Side-chain recognition in a minibinder for a DUF4265 protein

A tryptophan sits on a strand of the target, a DUF4265 domain-containing protein from Bacteroidota, where an 85-residue minibinder pairs with it backbone to backbone. The binder's first helix covers a neighboring patch of aromatic and aliphatic residues bordered by charges. All structures and binding outcomes here are a model's predictions, not measurements.

Target sequence: MDKKVILTYYDVEDKLAEEVLWIEPINEKVTYQVKSIPFFAPNIAYNDIIAVEEDNGHLYFDDIVEASEHSTIQIVFFKKEKIVEVLKDIETLKCSWEGMHEQKLLAIDVSPEINYKEIRDYLEKQFENKIFDYKEACLSEKHLNDLK

Starting binder: QRRRERDDDRDDDDDDRRARYYIEIFLWYLDVARRRGDDNVEILKLFLQDLLEDVDDVSGVDVDELFASSDTDDIISFFKAIFGL

This is the structural model for those sequences.
Amino acid sequence: MDKKVILTYYDVEDKLAEEVLWIEPINEKVTYQVKSIPFFAPNIAYNDIIAVEEDNGHLYFDDIVEASEHSTIQIVFFKKEKIVEVLKDIETLKCSWEGMHEQKLLAIDVSPEINYKEIRDYLEKQFENKIFDYKEACLSEKHLNDLK
Amino acid sequence: QRRRERDDDRDDDDDDRRARYYIEIFLWYLDVARRRGDDNVEILKLFLQDLLEDVDDVSGVDVDELFASSDTDDIISFFKAIFGL
């Protein structure tokens, strides 16, 4: 049932890196829906429908078939003791999240119905207060429009 | 709706994945320090100190000395050595 896909991306040193995401089949071996949030890989969002390529029993990301209009925010905390407080704020902003709290990592799924300007203002405030750094790893067209 | 802290199984592949995440986090902090100037070097040192507290084999490492005596590639190599990469 649950499957994994390998995403390839370039790290800060411009070297190839890989990240694994959970996916669910829509059409077995052809299209899958993304069911986890990446901590590092860019340009993918929760519920995206993707095509994959199989190589030696592993599935590799090929292309977006249908964008979900979700956005992906990736966070590294400077202050581990602030994680619980930030999670409460994220839930108040109605976003979903996945975390690796021992590694100070948080990934946020922003669904299309959420006004992204409120999200962006929150994120900048936390960075300015030295709580965490963040990346807008994937912004949907809807969320980009919220910022205009 | 989704609220999940991931907890990977403890096998060799999972340990390698965790080690790569720590390297990615260090690289992320290094990028912040480069963009934001010297003030963010202290955040990088605190992260490394926190990480080293969890690894007994390197508990005697002086983080200030490491940063004073090493370039970026040497620090990355130090991280990889800690995790066996």

Each variant is made from, and compared with, the reference, meaning the best design so far. All edits are in the binder.

V32R replaces a first-helix valine that rests against target D133. It is predicted to diminish binding. The model cannot place this variant reliably, so no contacts explain the result, and valine stays.

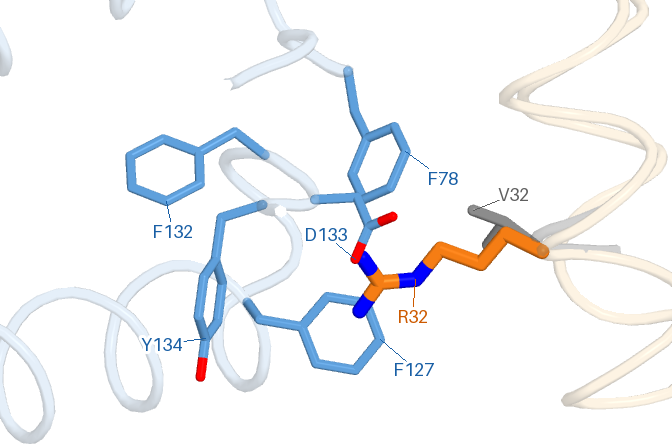
V32R overlaid on the reference pose near target F127 and D133, with the old side chain gray, the new one orange and target residues blue. In every panel, a dashed line is a polar contact in that particular model; the discussion ignores those that don't recur across predictions.

D31E lengthens the neighboring aspartate, which leans on target V12. Computed binding is about the same. The glutamate only grazes V12, a nonpolar partner with little to offer either acid, and is not kept.

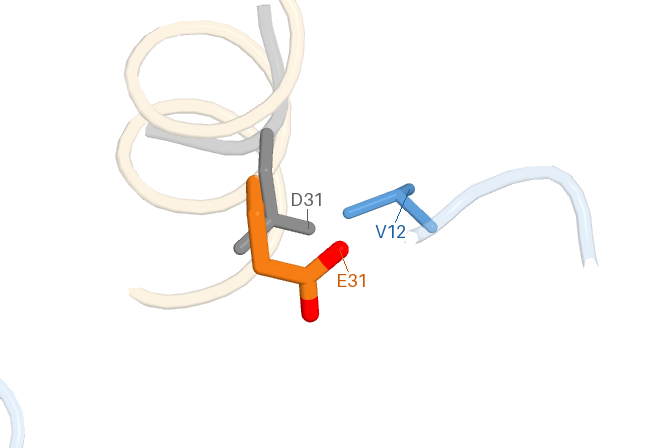
D31E beside target V12.

R36K changes a first-helix arginine lying against target F127. The calculation has no real preference, so arginine remains. Lysine meets the same ring, suggesting that either long side chain can serve.

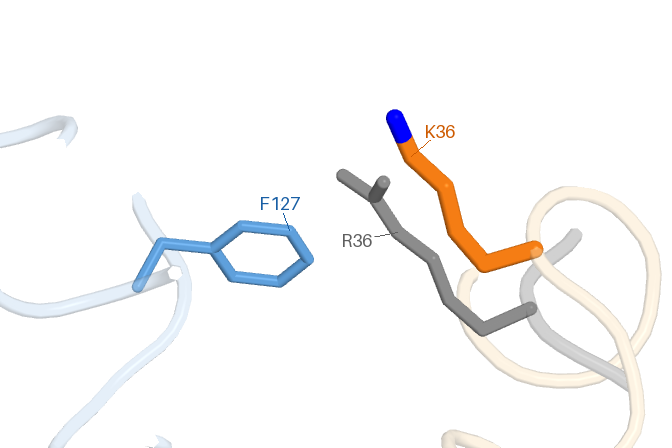
R36K beside target F127.

D73S alters a third-helix aspartate with no lasting target contact. Predicted binding is essentially unchanged. Serine also finds no partner, although binder I76 now touches target E13, and the edit is set aside.

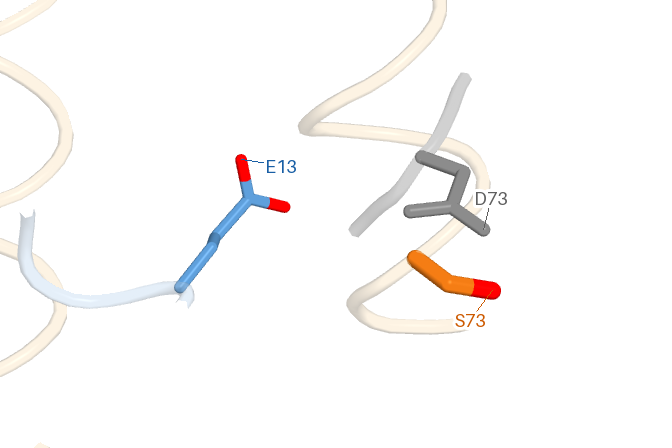
D73S with target E13.

E5N neutralizes a glutamate on the binder's strand that touches and hydrogen-bonds to target H101. This is predicted to boost binding and becomes the reference. Asparagine keeps both interactions, while binder R2 trades its salt bridge with target E98 for one with D109. Shedding a negative charge near an acidic stretch of the target may help, though the contacts do not settle the cause.

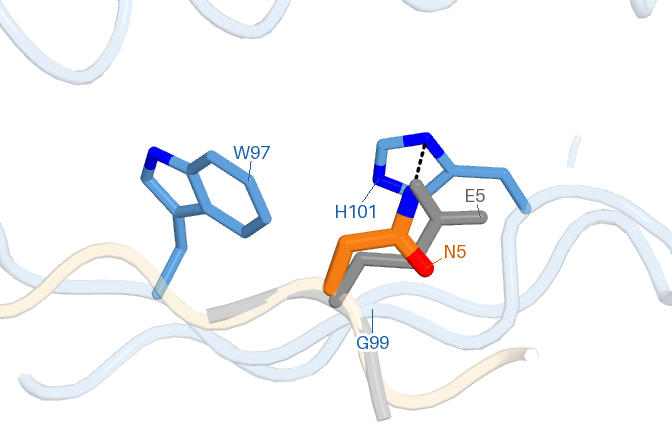
E5N with target W97, G99 and H101.

R18H and I76Y come together. Binder R18, in the first helix, hydrogen-bonds through its backbone to target Q103, and I76, in the third, touches target E13. Computed binding holds about level, and neither is kept. Histidine only brushes target M100 and Q103, while tyrosine adds a hydrogen bond to E13. Their separate effects are unknown.

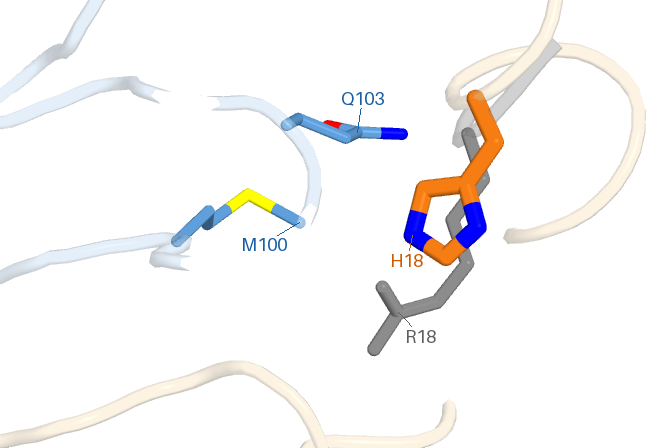
R18H with target M100 and Q103.

Y21A removes a first-helix ring that contacts target F39, F40, M100 and Q103. The edit is favored by the calculation and joins the reference. Alanine still reaches F40 and M100, while binder R2 gains a hydrogen bond to target Y46 and binder R4 meets target W22. A smaller side chain may let the helix and strand settle more comfortably.

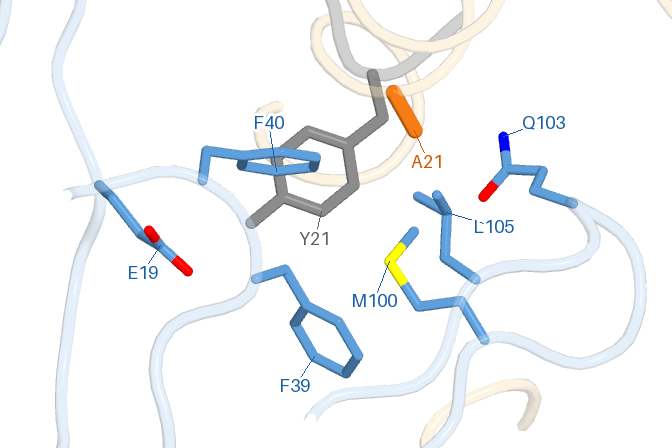
Y21A with target F39, F40, M100 and Q103.

R2E reverses the charge of a strand arginine that hydrogen-bonds to target Y46, forms a salt bridge with D109, and binds S96 and W97 through its backbone. Computed binding goes down sharply, and the edit is discarded. Glutamate holds no stable contact, the binder shifts, and its R3 leaves target E91 and W97. Repulsion from nearby target acids probably disrupts the strand pairing.

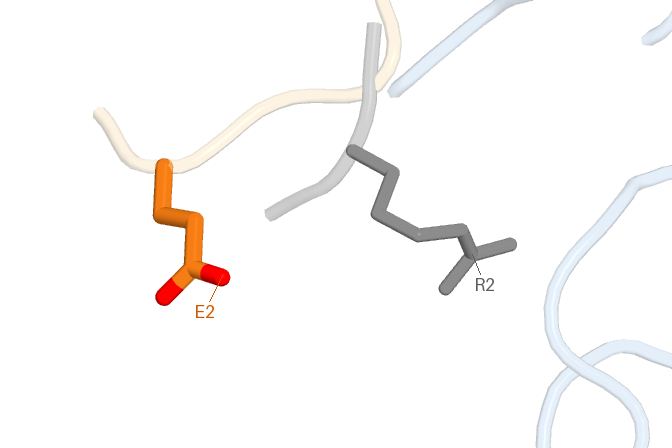
R2E, with the old binder overlaid on the new pose and no target residue near enough to draw.

V32R is tried on the present reference, where the valine touches target F78 and D133. It is expected to make little difference and is not adopted. Arginine reaches target F127 and forms a salt bridge with D133, but binder W28 loses target L105, so gains and losses may cancel.

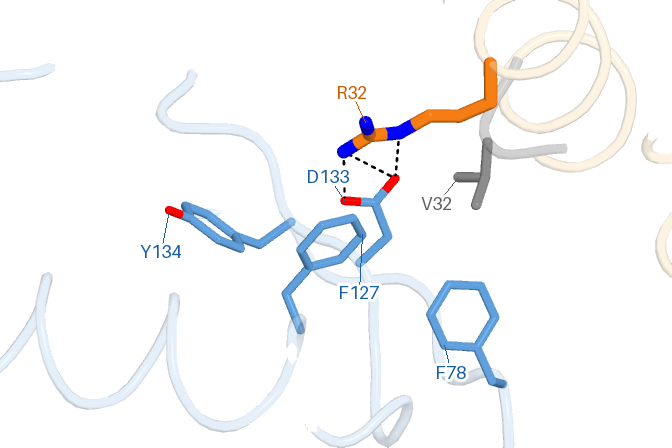
V32R with target F78, F127 and D133.

R20S shortens a first-helix arginine that forms a salt bridge with target D11 and lies against A17 and F40. It is predicted to weaken binding greatly, so arginine stays. Serine keeps none of these contacts, presumably lacking both the charge for D11 and the length to cover the nonpolar surface.

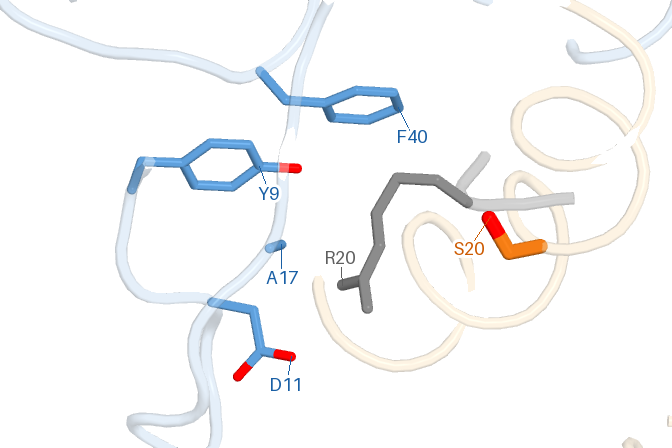
R20S with target D11, A17 and F40.

Q1N trims the binder's terminal glutamine, which just skims target K94 and S96. Computed binding hardly moves. Asparagine touches K94 and hydrogen-bonds to its backbone, perhaps too exposed a bond to matter, and the reference is unchanged.

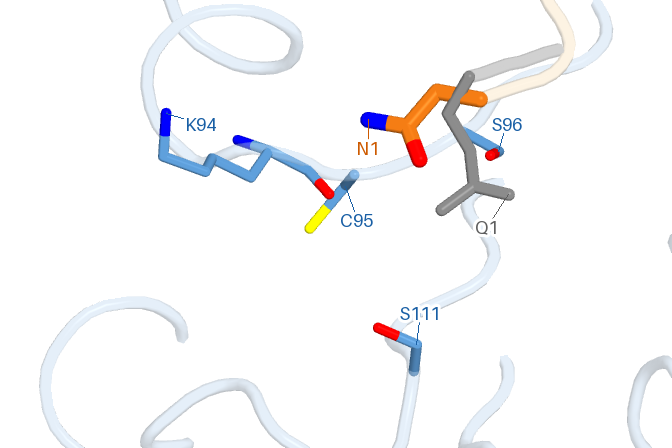
Q1N with target K94, C95 and S96.

R3F and W28L are made together. Binder R3, on the strand, lies against target W97 and forms a salt bridge with E91. Binder W28, in the first helix, contacts target Q74 to V76, L105 and D133 to K135, with a hydrogen bond to D133. The pair is strongly disfavored by the calculation and dropped. No reliable arrangement emerges, and this variant cannot divide the blame.

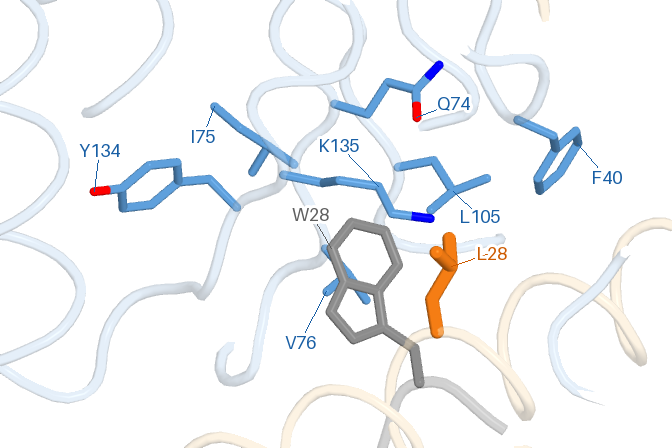
W28L with target I75, V76, Y134 and K135.

L44I and D50V both alter the first helix, where L44 has no regular target partner and D50 forms a salt bridge with target K104. Together they are predicted to strengthen binding, and both enter the reference. Isoleucine stays out of contact, while valine meets target F78 and binder R17 reaches target F40. Covering F78 may be worth more than an exposed ion pair, but neither edit is tested alone.

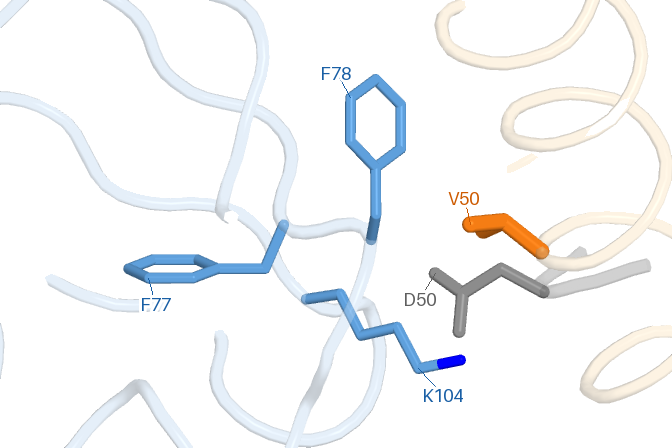
D50V with target F77, F78 and K104, the old binder overlaid on the new pose.

Q1N is next combined with E24R. Binder Q1 now hydrogen-bonds to target S96 and the backbone of K94, while E24, in the first helix, hydrogen-bonds to target Y9 and touches F40. The combination is expected to hurt badly and is not kept. The binder shifts, and asparagine only skims its neighbors. Arginine retains Y9 and F40 and bonds to the backbone of target E18, but binder D11 and D13 lose their salt bridges with target K4. The pairing leaves the cause open.

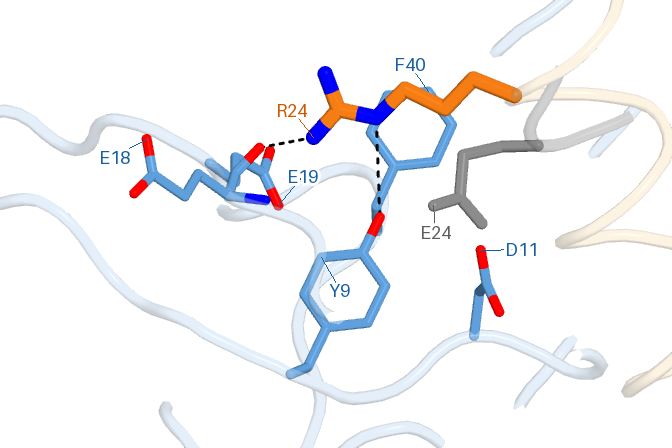
E24R with target Y9, E18 and F40.

W28L alone replaces the tryptophan that spans target I75, V76 and D133 to K135 and hydrogen-bonds to D133. Computed binding goes down steeply, so tryptophan stays. Leucine touches target F40, V76 and L105 but abandons D133 to K135, and the binder moves. It apparently cannot replace the broad ring and its hydrogen-bond donor, a loss that could also account for the result with R3F.

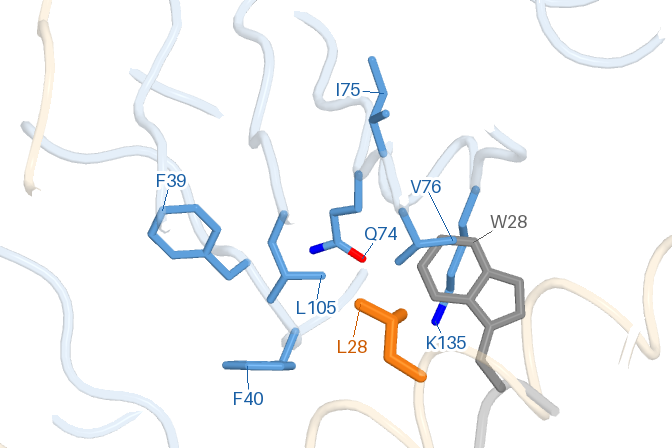
W28L with target F40, V76, L105 and K135.

E24R alone changes the glutamate held against target Y9 and F40. It is predicted to diminish binding greatly and is rejected, so the earlier drop need not involve Q1N. Arginine again keeps both partners and bonds to the backbone of target E18, while binder D11 loses target K4. Local contacts do not explain the penalty, though a longer, positive side chain one turn from binder R20 may unsettle the helix's fit.

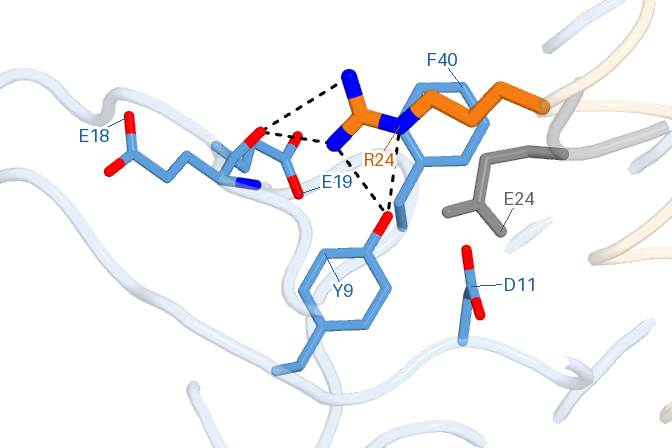
E24R with target Y9, E18 and F40.

V32R returns in a reference where the valine only grazes target D133. It is expected to hurt, and valine is retained. Arginine again reaches target F127 and pairs with D133. Since it brings no predicted gain in three backgrounds, this salt bridge seems not to repay the cost of accommodating the larger residue.

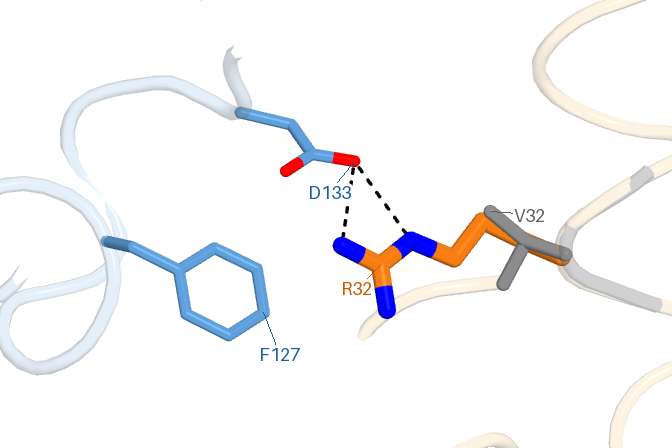
V32R with target F127 and D133.

The best design carries E5N, Y21A, L44I and D50V. It is predicted to bind far better than the start, and the model is confident in its interface.

Final binder: QRRRNRDDDRDDDDDDRRARAYIEIFLWYLDVARRRGDDNVEIIKLFLQVLLEDVDDVSGVDVDELFASSDTDDIISFFKAIFGL

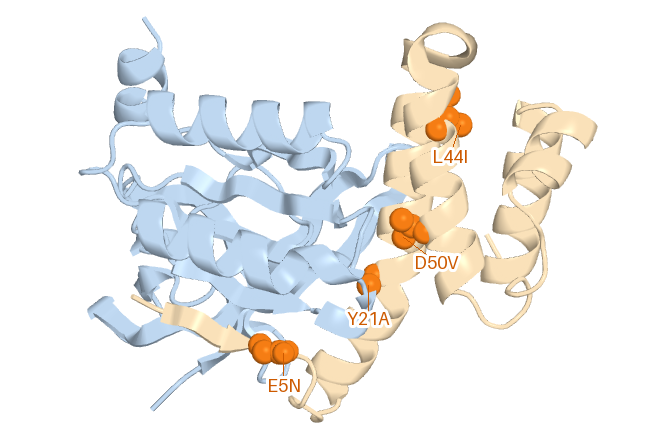
The final complex, with the target pale blue, the binder pale orange and side chains that differ from the start as orange spheres.

Against this target, the predictions favor a binder strand paired with target W97 and G99, with arginine at binder position 2 and asparagine rather than glutamate at 5. Along the first helix they favor arginine at 20 for target D11 and F40, glutamate at 24 for target Y9, and tryptophan at 28 between target V76 and D133. Small nonpolar residues suit binder positions 21 and 32, and valine at 50, facing target F78, is favored in company with isoleucine at 44. The predictions argue against reversing the charge at 2 or 24, shrinking 20 or 28, or lengthening 32 merely to gain a salt bridge.